# A minibinder on the strands of an Amphi-Trp domain

The starting design was an 86-residue minibinder that laid two strands along its target, an Amphi-Trp domain-containing protein from Bacilli, and set two helices against the target's charged surface.

Target sequence: MREPKPLTEVLVDYEEKQSLVAFATTLETLAKKLKEQGSFQFVQGTETIPVIPSEQLKVEYKYTKKADKHSFEIEFDWIEGQKIISPMSIE

Starting design: MSSEEEEEEIEALEAVVERLERWRREEEEWRRRLGSGQRAYRMLIYLSGSGLPIIILVPFNNPRNRRSLDRLLRRYRERLERRRRQ

The predicted pose of the binder on its target:
């Protein structure tokens, strides 16, 4: 008897050549959805992959130059369900 | 694909492989720090000079993380090897 249905692993591995403006528009959309909904979705073919970051994010930015080649990376992590601990307030 | 575009692709693949290798090392440390029931995710947005964004989302610190990450790393290593042989 096999194990019960395994946990679905969500993996996005996406690559597409885009103009700078098209990429910038994508980033604006991501930012808007994160601010308004706290989530966004990747649609790849028939699959929809939700991305639901926690309130607490670890973000790393890295700009690299090797000779005439430039790259920029944004890496961010979260622990599912992690929340920002609010300080106690006094009214 | 021009010669310049081929060089840019090789460099992008090299950068992604290096990043995934770091993630593999860090996943083990993360797992020790976090409880086995905690789930974590890591997302990378990589932009090369040619405007070739690579976006990767990986489950992290999950019993299945290692297999998923190893599979992804193998895929990128194979792509890199194929491009270098051309």
């Amino acid at each position: 008897m096999r194990e019960p249905k395994p946990l679905t692993e969500v993996l996005v591995d996406y690559e597409e050549k885009q103009s700078l403006v098209a990429f910038a528009t994508t980033l604006e959309t991501l930012a808007k959805k994160l601010k308004e909904q706290g989530s966004f979705q990747f649609v790849q073919g028939t699959e929809t992959i939700p991305v639901i970051p926690s309130e607490q994010l670890k973000v790393e930015y890295k700009y690299t130059k090797k000779a005439d080649k430039h790259s920029f990376e944004i890496e961010f992590d979260w622990i599912e369900g992690q929340k920002i601990i609010s300080p106690m307030s006094i009214e | 694909m021009s010669s310049e575009e081929e060089e840019e692709e090789i460099e992008a693949l090299e950068a992604v492989v290096e990043r995934l290798e770091r993630w593999r090392r860090e996943e083990e440390e993360w797992r020790r720090r976090l409880g086995s029931g905690q789930r974590a995710y890591r997302m990378l947005i990589y932009l090369s000079g040619s405007g070739l964004p690579i976006i990767i989302l990986v489950p992290f610190n999950n019993p299945r993380n290692r297999r998923s990450l190893d599979r992804l790393l193998r895929r990128y290593r194979e792509r890199l090897e194929r491009r270098r042989r051309q």

Every structure and every effect on binding described here was predicted by computation, not measured.

The binder's first strand paired with the target backbone from F72 to W78, and its second with target V12 and Y14. Their hydrophobic side chains met target F23, F40 and F42. Binder R19, R22 and R42 formed salt bridges across an acidic patch of target E60, E73, E75 and D77, while the second helix reached target D13 and E15. Each mutant was built on, and compared with, the best design so far, called the incumbent.

## The paired strands and their surroundings

With L47F and L57F, the binder was predicted to bind about as tightly as the starting design. Binder L47 had rested on target F23, and binder L57 on target V12. The mutant could not be placed reliably, so its contacts offered no explanation.

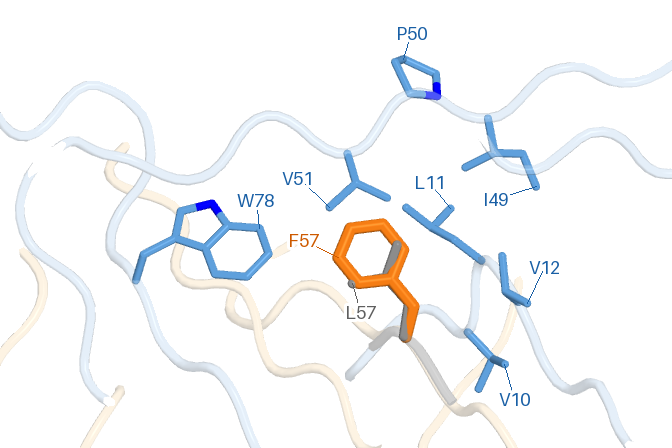
The L57F swap near target V10, L11, V12, V51 and W78, with the old side chain gray, the new one orange and target residues blue. In every panel, a dashed line is a polar contact in that particular model; the text goes by what most predictions agree on, which may be fewer bonds.

Mutant 2, L34F and V58M: predicted binding deteriorated versus the incumbent. Binder L34, in a loop, had lain against target I79, while V58 on the binder's second strand grazed target L11. The modelled arrangement was again uncertain, leaving the cause unknown.

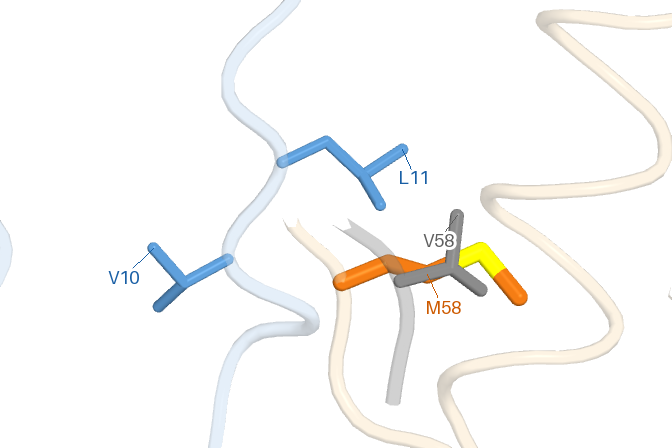
The V58M swap beside target V10 and L11.

If E11D and P53I were made, the prediction ran, binding would be greatly improved. On the second strand, binder I53 kept the proline's contact with target F23, added target Q18, and formed a backbone hydrogen bond with target E16. Proline lacks an amide hydrogen, so replacing it plausibly extended the strand pairing. Binder D11, on the first helix, only brushed target K69, against which the glutamate had packed. Position 53 thus seemed the likelier source of the gain, although neither swap was tested alone. Both were carried forward.

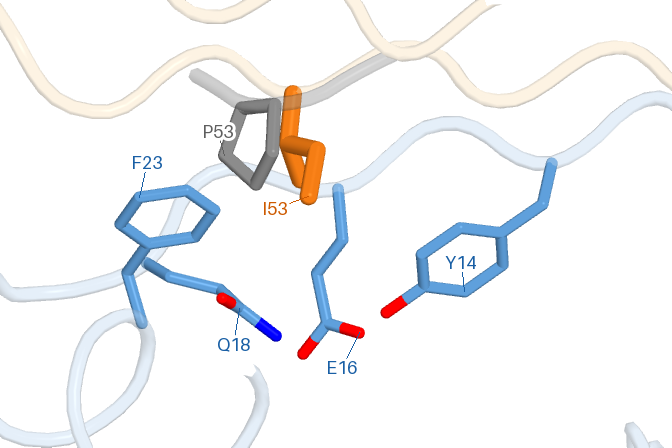
The P53I swap among target Y14, E16, Q18 and F23.

Against the new incumbent, Y41V and S50Q likely tied on predicted binding. On the first strand, binder V41 lost the tyrosine's contact with target L11 but retained target W78 and E80, which suggested that the ring was dispensable. Binder loop position 50 stayed at the fringe of target K17 and Q18.

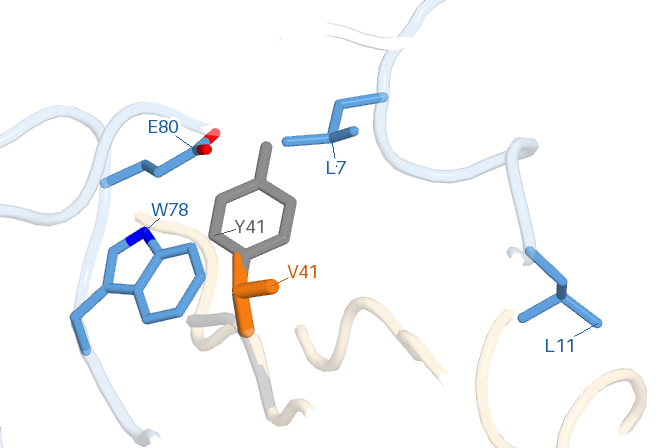
The Y41V swap with target L7, L11, W78 and E80.

With A15K and Y41I, the binder was expected to hold the target about as tightly as before. Binder I41 kept the same contacts as the valine had. On the first helix, binder K15 reached target T64 but approached target K62, where charge repulsion may have offset the added packing.

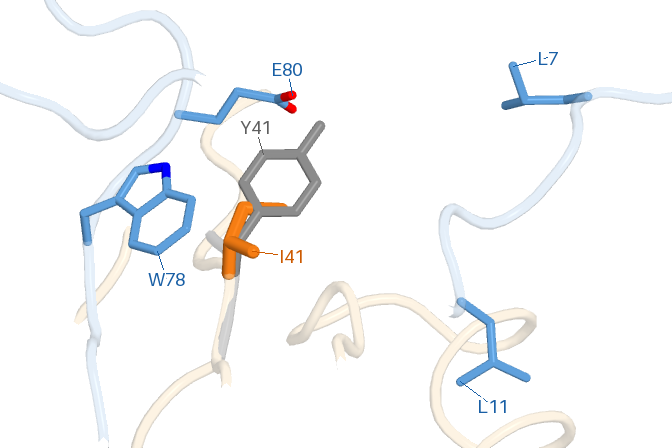
The Y41I swap with target L7, L11, W78 and E80.

## The first helix and the sheet beside it

Mutant 6, R22V and I55A: computed binding fell below the incumbent's. Binder V22 gave up the arginine's salt bridges to target E60 and E75. On the second strand, binder A55 still paired with target Y14 but no longer reached target F42. Either the lost charge pairing or the thinner hydrophobic packing could have been responsible.

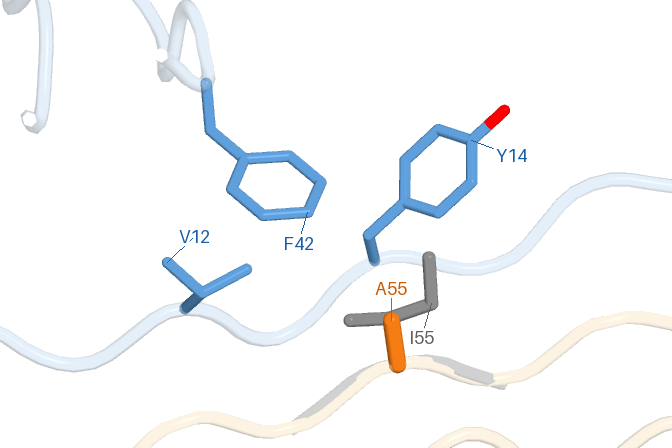
The I55A swap near target V12, Y14 and F42.

Were W23H and A40Y introduced, binding was predicted to be severely compromised. Binder W23 had packed against and hydrogen-bonded to target E75, whereas the histidine engaged target T8. Binder Y40, on the first strand, gained a hydrogen bond to target D77, but the whole binder shifted, separating its R22 from target E75 and its W30 from target D77. The new contacts apparently could not repay this disruption, and either swap might have caused it.

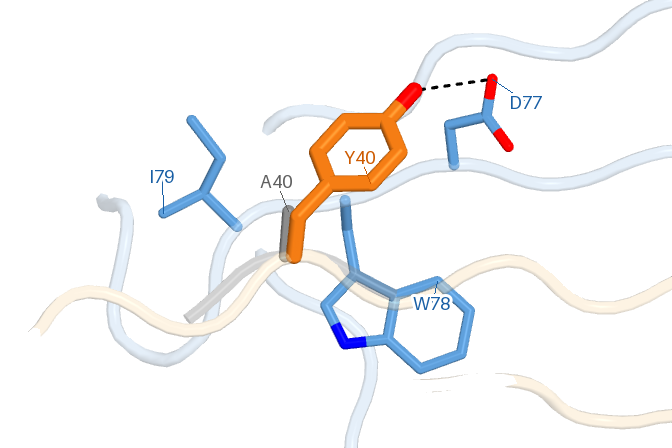
The A40Y swap beside target D77, W78 and I79.

Set against the incumbent, E8W and R39Y came out roughly level in modelled binding. Binder W8, early in the first helix, lay on target K69 and H70, where the glutamate had only skimmed K69. In the loop, binder Y39 kept the backbone bond to target E80 and added target L7. Extra aromatic packing at these margins seemed to be worth little.

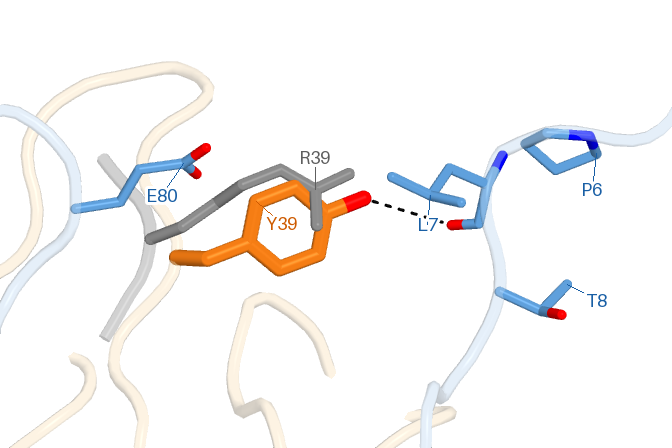
The R39Y swap with target P6, L7, T8 and E80.

With W30Y and I55L, predicted affinity stayed about the same. Binder Y30 lost the tryptophan's contact with target D77, while binder L55 preserved the isoleucine's contacts with target Y14 and F42. Leucine, unlike alanine, appeared long enough to span both rings.

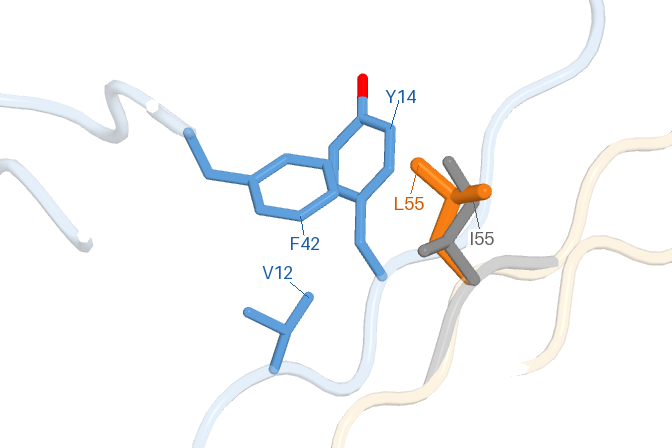
The I55L swap near target V12, Y14 and F42.

## The acidic surface and neighbouring strand positions

Mutant 10, E18W and R19G: predicted binding weakened relative to the incumbent. Binder E18 had scarcely met target K62, and the tryptophan found no lasting partner. Glycine erased the salt bridges from binder R19 to target E60, E73 and E75, and binder R22 also lost target E60. This loss of charge pairing was the probable cause, though glycine may also have loosened the helix.

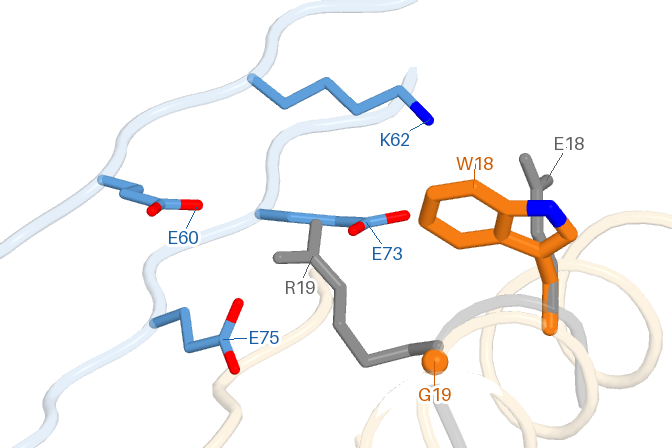
The R19G and E18W swaps with target E60, K62, E73 and E75.

If R22T and R71H were made, binding was expected to be essentially untouched. Binder T22 lost the bridges to target E60 and E75, and binder H71, on the second helix, lost the bridge to target E9. Both arginines therefore seemed expendable, which pointed to I55A as the likelier liability in mutant 6.

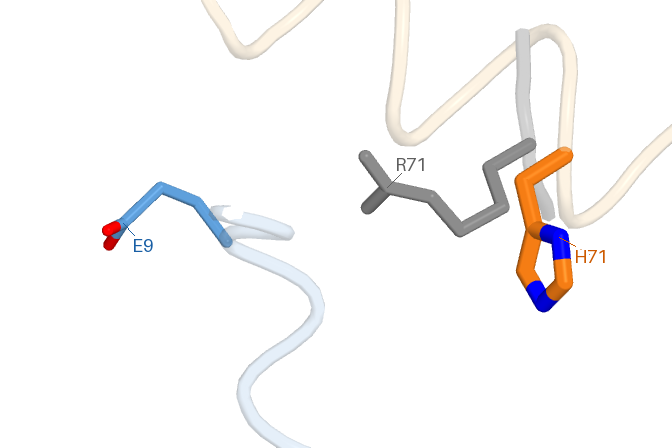
The R71H swap beside target E9.

Against the incumbent, L44Y and S68H were a probable draw in computed binding. On the first strand, binder Y44 added a hydrogen bond to target E73, which the leucine had already touched. Binder H68 rested on target E9 as the serine had. The new bond may have gained little because water competes for such partners.

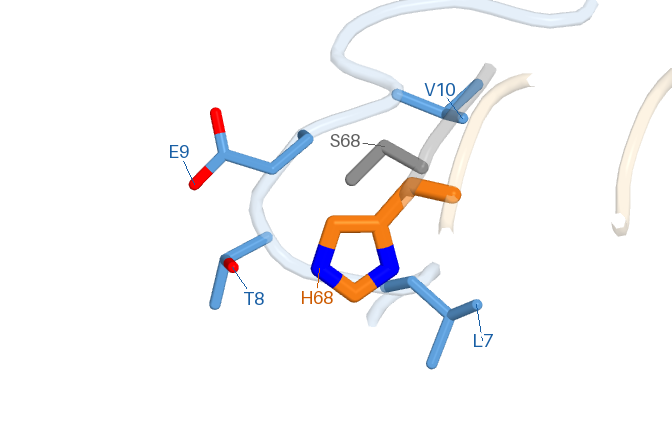
The S68H swap near target L7, T8, E9 and V10.

With R42F and I55L, the binder was predicted to bind less tightly. Phenylalanine at binder position 42, on the first strand, still touched target D77 but could not replace the salt bridges to target E75 and D77. Binder L55 again kept its contacts and had been tolerated in mutant 9, so the missing positive charge was the more plausible cause.

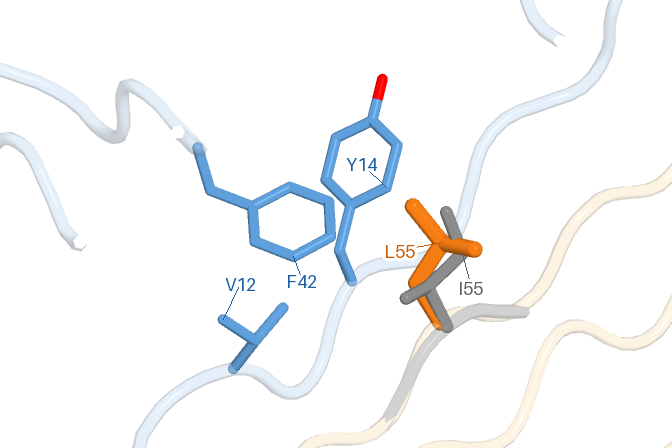
The I55L swap with target V12, Y14 and F42.

Mutant 14, E18Q and Y41I: modelled binding held steady. Binder Q18, like the glutamate, hardly reached target K62. Binder I41 again gave up target L11 while remaining paired with target W78, supporting the inference that a branched aliphatic residue sufficed there.

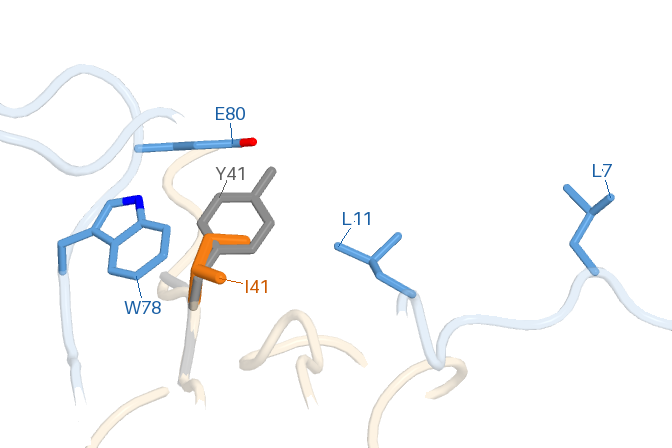
The Y41I swap among target L7, L11, W78 and E80.

## The hydrophobic patch around target F23

Were L47F and I53L made, binding was predicted to improve. Binder F47 kept the leucine's contact with target F23 and its backbone bond to target F72, and also reached target L20. Binder L53 reproduced the isoleucine's contacts, and elsewhere binder D11 gained a salt bridge to target K69. The larger ring plausibly filled the patch better, although L47F had brought no gain alongside L57F in mutant 1, when binder position 53 was still proline. Any benefit may therefore have depended on context. Both swaps were carried forward.

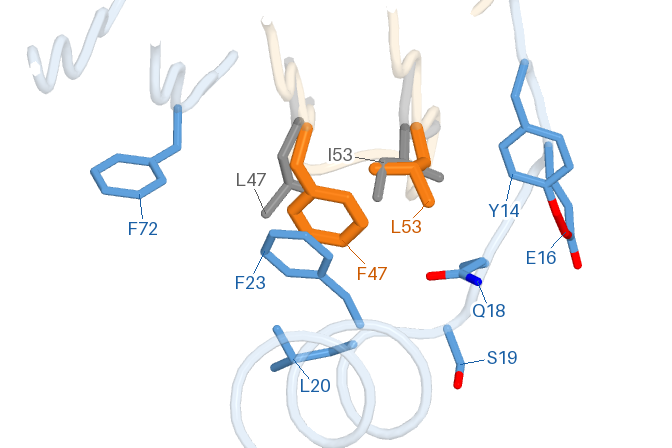
The L47F and I53L swaps among target Y14, E16, Q18, L20, F23 and F72.

Against this incumbent, G49S and L53I likely tied on predicted binding. In the loop between the strands, binder S49 kept the glycine's backbone bond to target H70 and added packing and a side-chain hydrogen bond there, to no evident benefit. Binder I53 met target E16, Q18 and F23 just as the leucine had. Their apparent equivalence hinted that binder F47 lay behind the preceding gain.

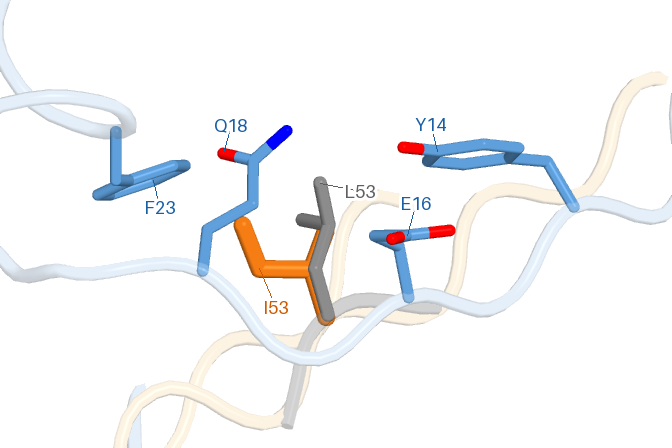
The L53I swap with target Y14, E16, Q18 and F23.

## The interface as a whole

The best design was mutant 15, which differed from the start by E11D, L47F and P53L. It was predicted to bind far better than the starting design, through a confidently modelled interface.

Final design: MSSEEEEEEIDALEAVVERLERWRREEEEWRRRLGSGQRAYRMLIYFSGSGLLIIILVPFNNPRNRRSLDRLLRRYRERLERRRRQ

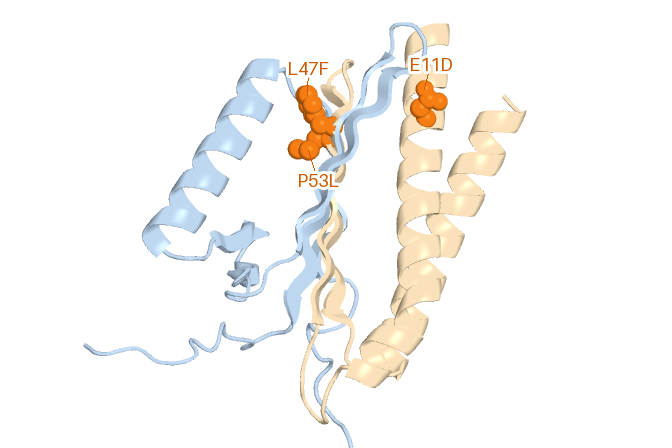
The whole final complex, with the target pale blue, the binder pale orange and the side chains that differ from the start as orange spheres.

The predictions favored a binder that paired its backbone with both target strands and packed hydrophobic side chains between them. On the binder, this meant leucine or isoleucine rather than proline at 53, phenylalanine at 47 against target L20 and F23, and isoleucine or leucine at 55 to reach target F42. They also favored binder arginines at 19 and 42 over the acidic patch, and keeping binder W23 together with the small A40.

Binder positions 22, 41 and 71 appeared tolerant, and extra peripheral contacts earned little. Because swaps came in pairs, the changes to avoid could only be inferred: removing the charge at binder 19 or 42, shrinking 55 to alanine, and combining a smaller residue at 23 with a bulky one at 40.